# A nanobody against a BetR domain

A histidine on a loop, just past the end of a helix, marks one edge of this binding site. The rest is mostly helical, with small alanines among larger nonpolar, polar and charged side chains. The target is a BetR domain-containing protein from Microbacterium, possibly just one domain of it, and the binder is a nanobody.

Target sequence: MDINSERRVAANVAALISTHPLTTVAQAADMREEDLNARLHGHASFTVNDLVRVGGFLRLPAAQFMEGLTA

Starting nanobody: QVQLVESGGGLVQAGGSLKVSCAASGRTSKILIMAWFRQAPGKEREFVSGIEVFGKTEYADSVKGRFTISRDNTKNTVSLQMDSLKPEDTAVYYCAALFGLLDSLSDPDDYDYWGQGTQVTVSS

The two are predicted to dock like this:
Amino acid sequence: MDINSERRVAANVAALISTHPLTTVAQAADMREEDLNARLHGHASFTVNDLVRVGGFLRLPAAQFMEGLTA
Amino acid sequence: QVQLVESGGGLVQAGGSLKVSCAASGRTSKILIMAWFRQAPGKEREFVSGIEVFGKTEYADSVKGRFTISRDNTKNTVSLQMDSLKPEDTAVYYCAALFGLLDSLSDPDDYDYWGQGTQVTVSS
């Protein structure tokens, strides 16, 4: 996945979790808050497992984080 | 898709205070950063302050300690409280928004949506 696609995924995740504390989301995704923050800011990539865990917390399919990738 | 409308500008004496606000409408759920820029006549648009949805803030050195940015996450409204105003703060203040997060909020080329601006005039 190229850098622009990774940034789009990170923005989609950030928008969908924005009403939740980052600490809570990080715990649901089995990572430290600073690791989640790094992914949100594009310094690391979300793995498929990361997206499944965040999606499970939000009760959303992981595919929803892929909105706009072909643009 | 997103409209930004600034309000609260006006004329104030040096040393005074003013609060400007920016309301976002339309598809606002994806707005992750809101920022203020300003442009004085004959000058380039410059960064004033920005805030991301998770609360991190950034200020230009020229306004630190005098200006305070805040955001109402439920309404996608950002406000800039401007204290200890100086004549050099005179400018049109623009609200900007982005669907994304950035390490530095200060580059106007990173922002997708802009308001019309509100005039702030500080008289000596």

All structures and all effects of mutations described here are computed, not measured. Residues are numbered sequentially along each chain, without an antibody numbering scheme.

At the start, the binder's Leu32 in CDR1 rests on target Ala11, Ala14 and Ala15. From CDR2, Glu52, Val53 and Phe54 meet the target's helices, while from CDR3, Leu101 lies against target Leu40 and His41 and Asp103 reaches the loop histidine, His43. Each trial mutates the best design so far and is compared with it.

## The polar side chains of CDR2 and CDR1

Does E52D favour binding or disfavour it? The prediction favours it, and the mutation is carried forward. The binder's Glu52 hydrogen-bonds to target His41, whereas aspartate, one carbon shorter, makes no lasting contact. That bond is evidently dispensable, though the contacts do not explain why losing it helps.

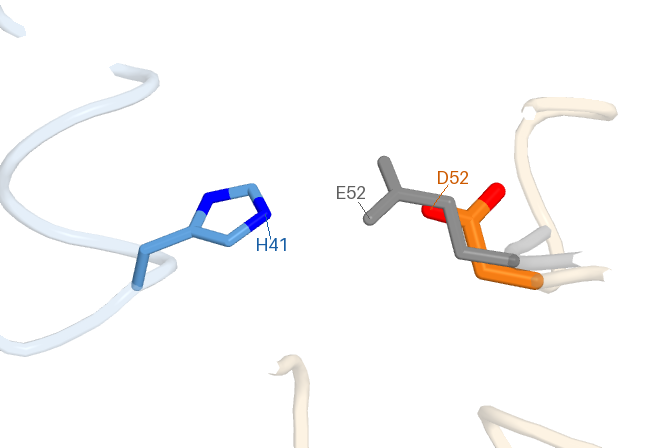
E52D near target His41, with the old side chain in gray, the new one in orange and the target in blue. The close-ups each come from a single predicted structure, whose polar contacts are dashed; the description keeps to bonds found in a majority of the models.

In which direction does K30I push predicted binding? Steeply downward, so lysine stays. Lys30 in CDR1 forms a salt bridge with target Glu67, although it also lies near the like charge of target Arg8. Isoleucine makes no consistent contact, and the nanobody shifts on the target. The salt bridge probably helps position the binder and outweighs any repulsion.

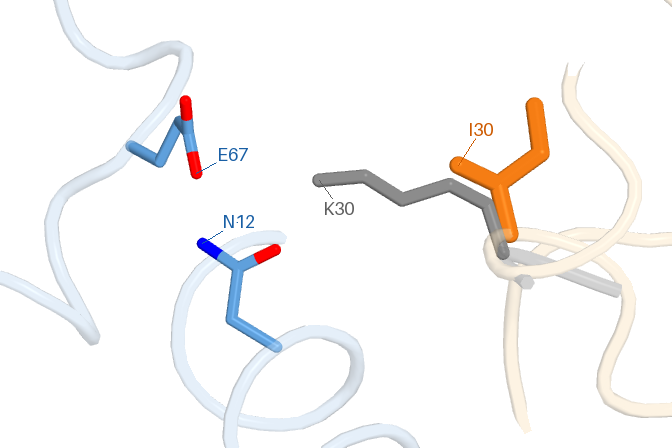
K30I with target Asn12 and Glu67.

What happens to binding in the S29D variant? It is predicted to go up, and Asp29 joins Asp52 in the best design so far. Serine and aspartate alike only graze target Ala15 from this CDR1 position. The new negative charge finds no direct partner on the target, so the contacts leave the gain unexplained.

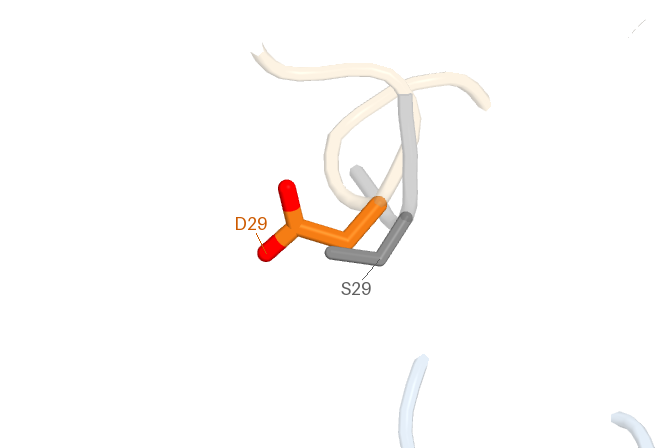
S29D, with no target residue close enough to be drawn.

## Around the target's loop histidine

Does pairing D29Y with D103S favour binding or disfavour it? The prediction strongly disfavours it, and both are dropped. The binder's Asp29 only brushes target Ala15, but its Asp103 lies against target His43 and hydrogen-bonds to it. With a bulky tyrosine and a short serine in their places, the nanobody has no reliable placement. Either mutation could be responsible.

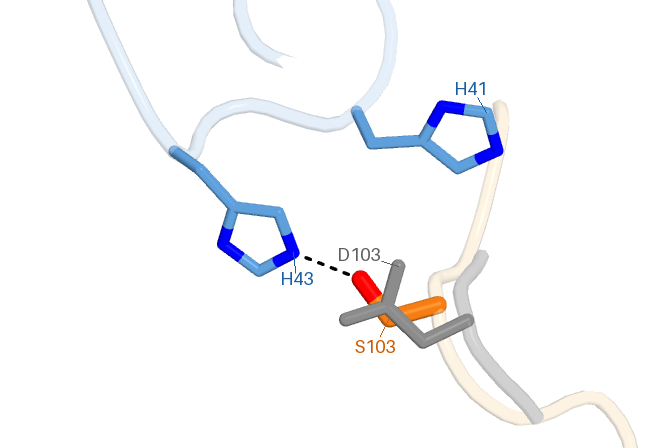
D103S with target His41 and His43.

In which direction does D103N push modelled binding? Far downward, so Asp103 remains. Asparagine has nearly the same shape, but swaps the charged carboxylate for a neutral amide, and no convincing complex emerges. This suggests that target His43 needs the negative charge, or the stronger hydrogen-bond acceptor, that aspartate supplies.

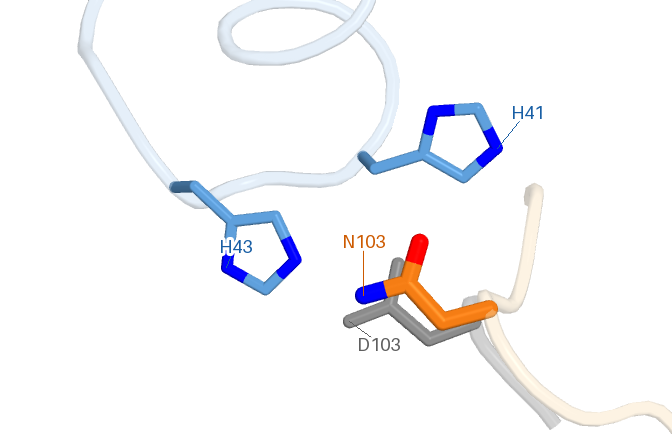
D103N with target His41 and His43.

## CDR3 along the target's helices

What happens to binding in the variant with G100Y and L101M? It is predicted to stay about level, and neither mutation is kept. The binder's Gly100 scarcely reaches target Ala11, while tyrosine lies against target Arg7, Arg8 and Ala11 and hydrogen-bonds to Arg8. Methionine preserves Leu101's contacts with target Leu40 and His41 but loses Ala14. The binder's Phe99 also stops packing on target Ala11 and Asn12. Gains and losses may cancel.

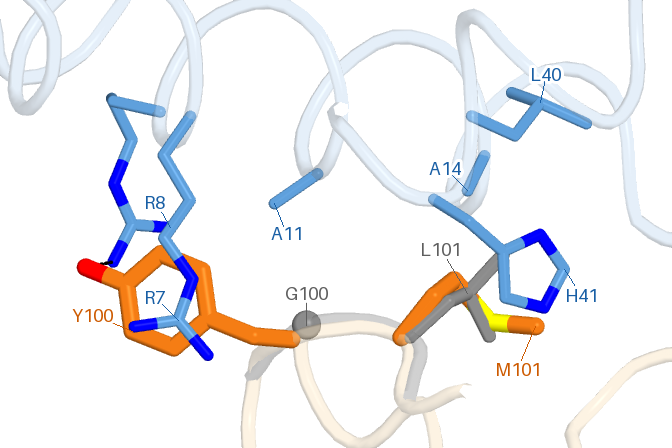
G100Y and L101M with target Arg7, Arg8, Ala11, Ala14, Leu40 and His41.

Does F99S favour binding or disfavour it? It is heavily disfavoured in the model and is discarded. The ring of the binder's Phe99 spreads across target Arg8, Ala11 and Asn12, whereas serine merely skims Ala11. With only glycine next door, a small polar side chain probably leaves this part of the helix uncovered.

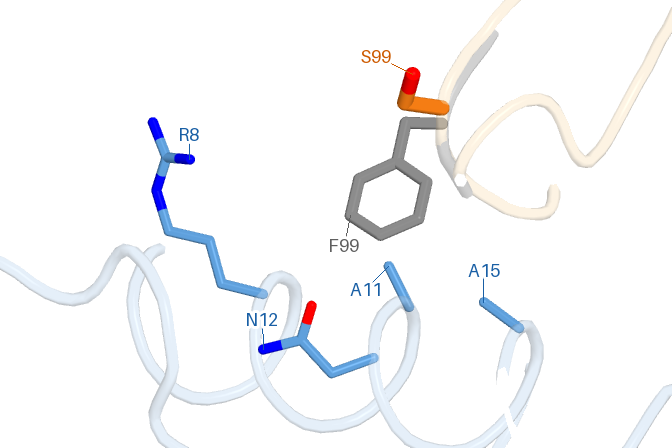
F99S with target Arg8, Ala11, Asn12 and Ala15.

In which direction does L102I push predicted binding? Sharply downward, so leucine stays. Both side chains make only glancing contact with target His41, and the differences appear elsewhere: the binder's Phe54 loses its packing on target Ala14, and its Phe99 comes away from target Ala11 and Asn12. Isoleucine branches closer to the backbone, which may reshape CDR3 and disturb how the binder sits.

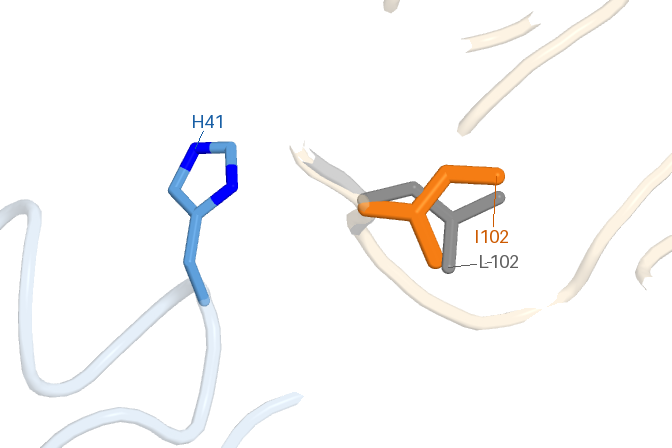
L102I beside target His41.

What happens to binding in the F99D variant? The model expects it to fall a long way, and Phe99 is retained. Aspartate forms a salt bridge with target Arg8 but gives up the ring's packing on Arg8, Ala11 and Asn12. In this loop, the charge pair apparently cannot make up for the lost surface.

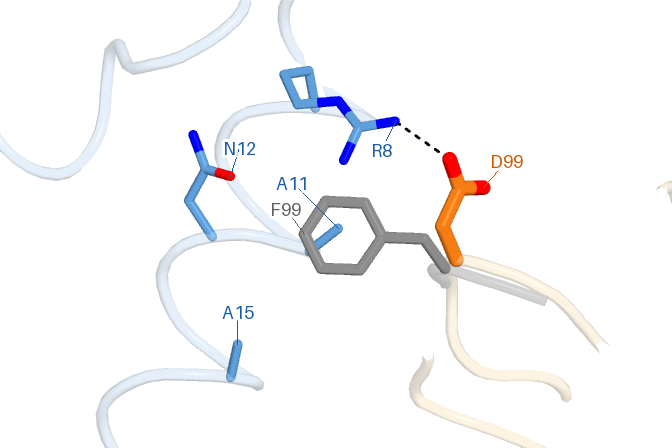
F99D with target Arg8, Ala11, Asn12 and Ala15.

Does combining G100S with L102I favour binding or disfavour it? The prediction disfavours it, and the pair is set aside. Serine loses even the faint contact of the binder's Gly100 with target Ala11, and Ile102 still just brushes target His41. As with L102I alone, the binder's Phe99 lifts off target Ala11 and Asn12. The drop is milder this time, so serine may soften it, though the contacts do not show how.

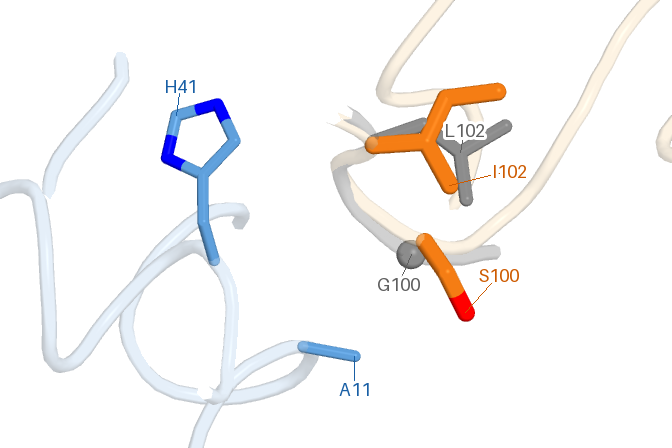
G100S and L102I with target Ala11 and His41.

## The target's alanine patch and its borders

In which direction do L32W and V53I together push modelled binding? Strongly downward, and neither is adopted. The binder's Leu32 fits against target Ala11, Ala14 and Ala15, and its Val53 against target Ser18. With both enlarged, the model cannot settle on a bound arrangement. Alanines allow a close approach, so tryptophan may be too bulky here, but its effect cannot be separated from isoleucine's.

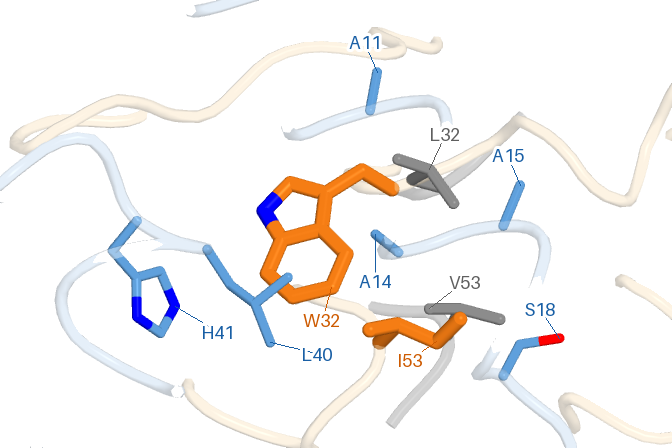
L32W and V53I with target Ala11, Ala14, Ala15, Ser18, Leu40 and His41.

What happens to binding in the F99L variant? It is predicted to drop steeply, so phenylalanine stays. Leucine is also hydrophobic, yet it only grazes target Arg8 and Ala11 and misses Asn12. Nonpolar character alone seems insufficient, and the breadth of a flat ring is probably what covers this surface.

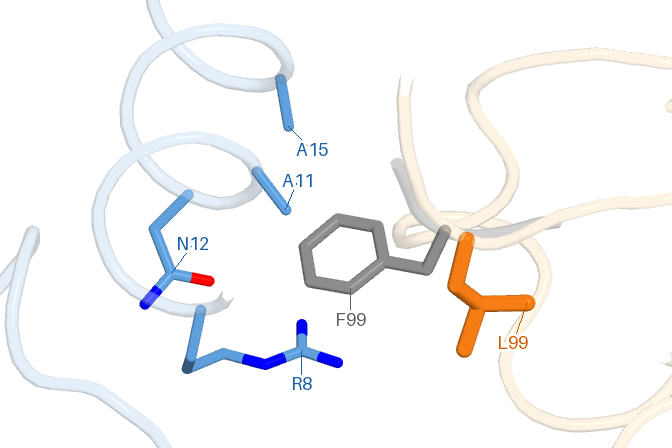
F99L with target Arg8, Ala11, Asn12 and Ala15.

Does K30R together with D103L favour binding or disfavour it? The model weighs heavily against it, and both are discarded. In the best design so far, the binder's Lys30 lightly touches target Asn12 and Glu67, and its Asp103 bonds to target His43. The variant has no dependable position on the target. Arginine keeps the positive charge, while leucine's side chain cannot hydrogen-bond. Given the D103N result, losing aspartate could be enough, which leaves arginine's effect unknown.

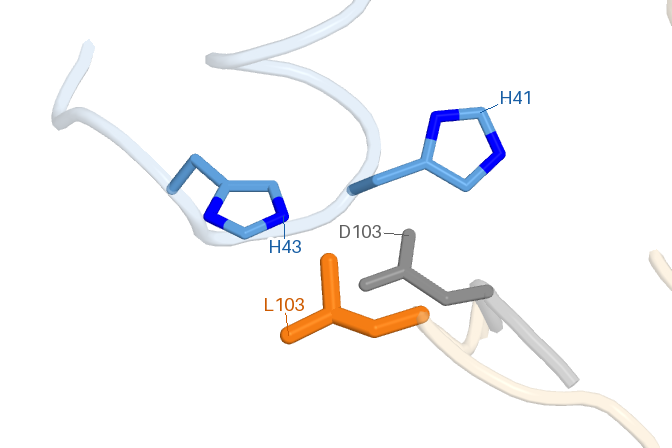
D103L with target His41 and His43.

In which direction does L32I push predicted binding? A long way down, so Leu32 is kept. Leucine sits on target Ala11, Ala14 and Ala15, but its isomer yields no trustworthy complex. Since the two are the same size, the alanine patch appears sensitive to shape, including where the side chain branches.

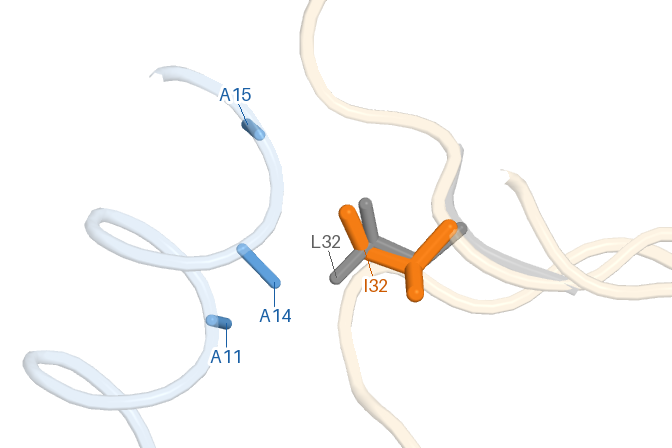
L32I with target Ala11, Ala14 and Ala15.

What happens to binding in the F99E variant? It is expected to fall sharply, and the mutation is dropped. Glutamate makes only slight contact with target Arg8 and Ala11. It loses the packing of the binder's Phe99 without forming the salt bridge that aspartate makes, so a negative charge near an arginine does not guarantee a pairing.

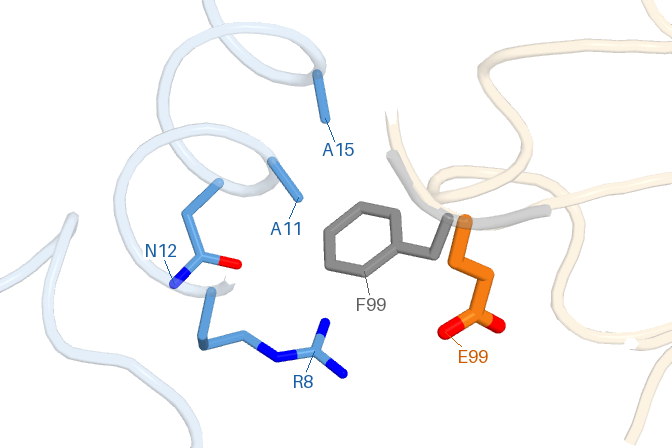
F99E with target Arg8, Ala11, Asn12 and Ala15.

Does F99D combined with G100Y favour binding or disfavour it? The prediction favours it, and both mutations are carried forward. The binder's Asp99 forms its salt bridge with target Arg8. Its Tyr100, replacing a glycine that hardly meets Ala11, lies against target Arg7, Arg8 and Ala11 and hydrogen-bonds to Arg8.

F99D alone lowers predicted binding greatly, so tyrosine changes what position 99 can accept. Its ring probably takes over the covering role of Phe99, freeing that position for a charge pair. G100Y is never tried alone, so aspartate's share of the gain is uncertain.

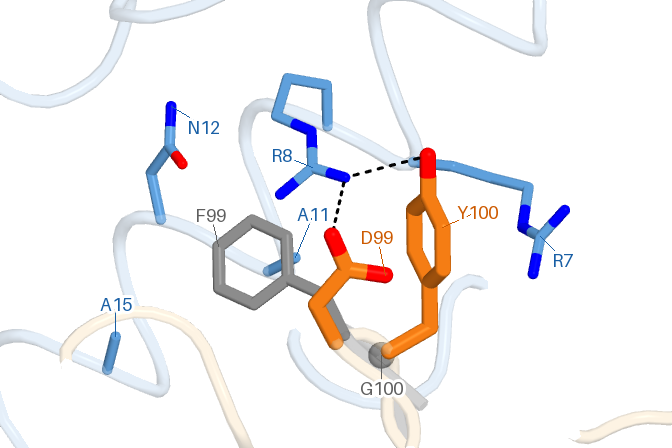
F99D and G100Y with target Arg7, Arg8, Ala11, Asn12 and Ala15.

## CDR2 and the target's nonpolar surface

In which direction does F54L push modelled binding? Nowhere much, and Phe54 stays. The binder's phenylalanine nestles against target Ala14, Ile17, Ser18, Leu22 and Leu40, while leucine only skims target Asn37, Leu40 and His41. The contacts do not explain why so much packing can go at so little cost, a reminder that a well-packed residue need not be essential.

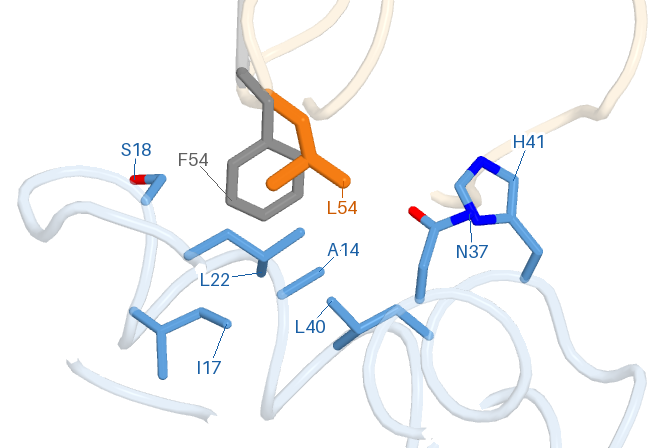
F54L with target Ala14, Ile17, Ser18, Leu22, Asn37, Leu40 and His41.

## What this target wants from a binder

The best design overall carries S29D, E52D, F99D and G100Y. It is predicted to bind far better than the starting nanobody, and its interface is modelled with confidence.

Final nanobody: QVQLVESGGGLVQAGGSLKVSCAASGRTDKILIMAWFRQAPGKEREFVSGIDVFGKTEYADSVKGRFTISRDNTKNTVSLQMDSLKPEDTAVYYCAALDYLLDSLSDPDDYDYWGQGTQVTVSS

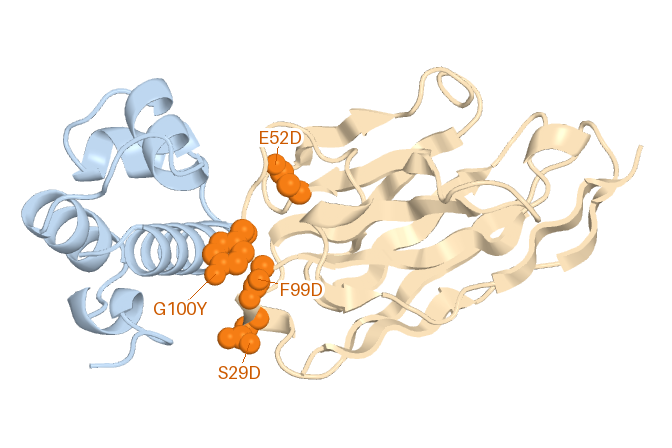
The whole final complex, with the target in pale blue, the binder in pale orange and the side chains that differ from the start as orange spheres.

The predictions favour an aromatic ring from CDR3 over target Arg8 and Ala11, best supplied by Tyr100 with Asp99 beside it pairing with Arg8. They favour the binder's Asp103 at target His43, its Leu32 on the alanine patch, and its Lys30 near target Glu67. In the final model, Lys30 also hydrogen-bonds to target Asn12, and the binder's Arg27 forms another salt bridge with Glu67.

The binder's Val53, Phe54 and Leu101 supply further packing, although position 54 tolerates leucine. Aspartate is preferred at binder positions 29 and 52, for reasons the contacts do not reveal.

The predictions argue against neutralising binder position 103, putting isoleucine at 30, 32 or 102, and removing the ring at 99 without providing one at 100.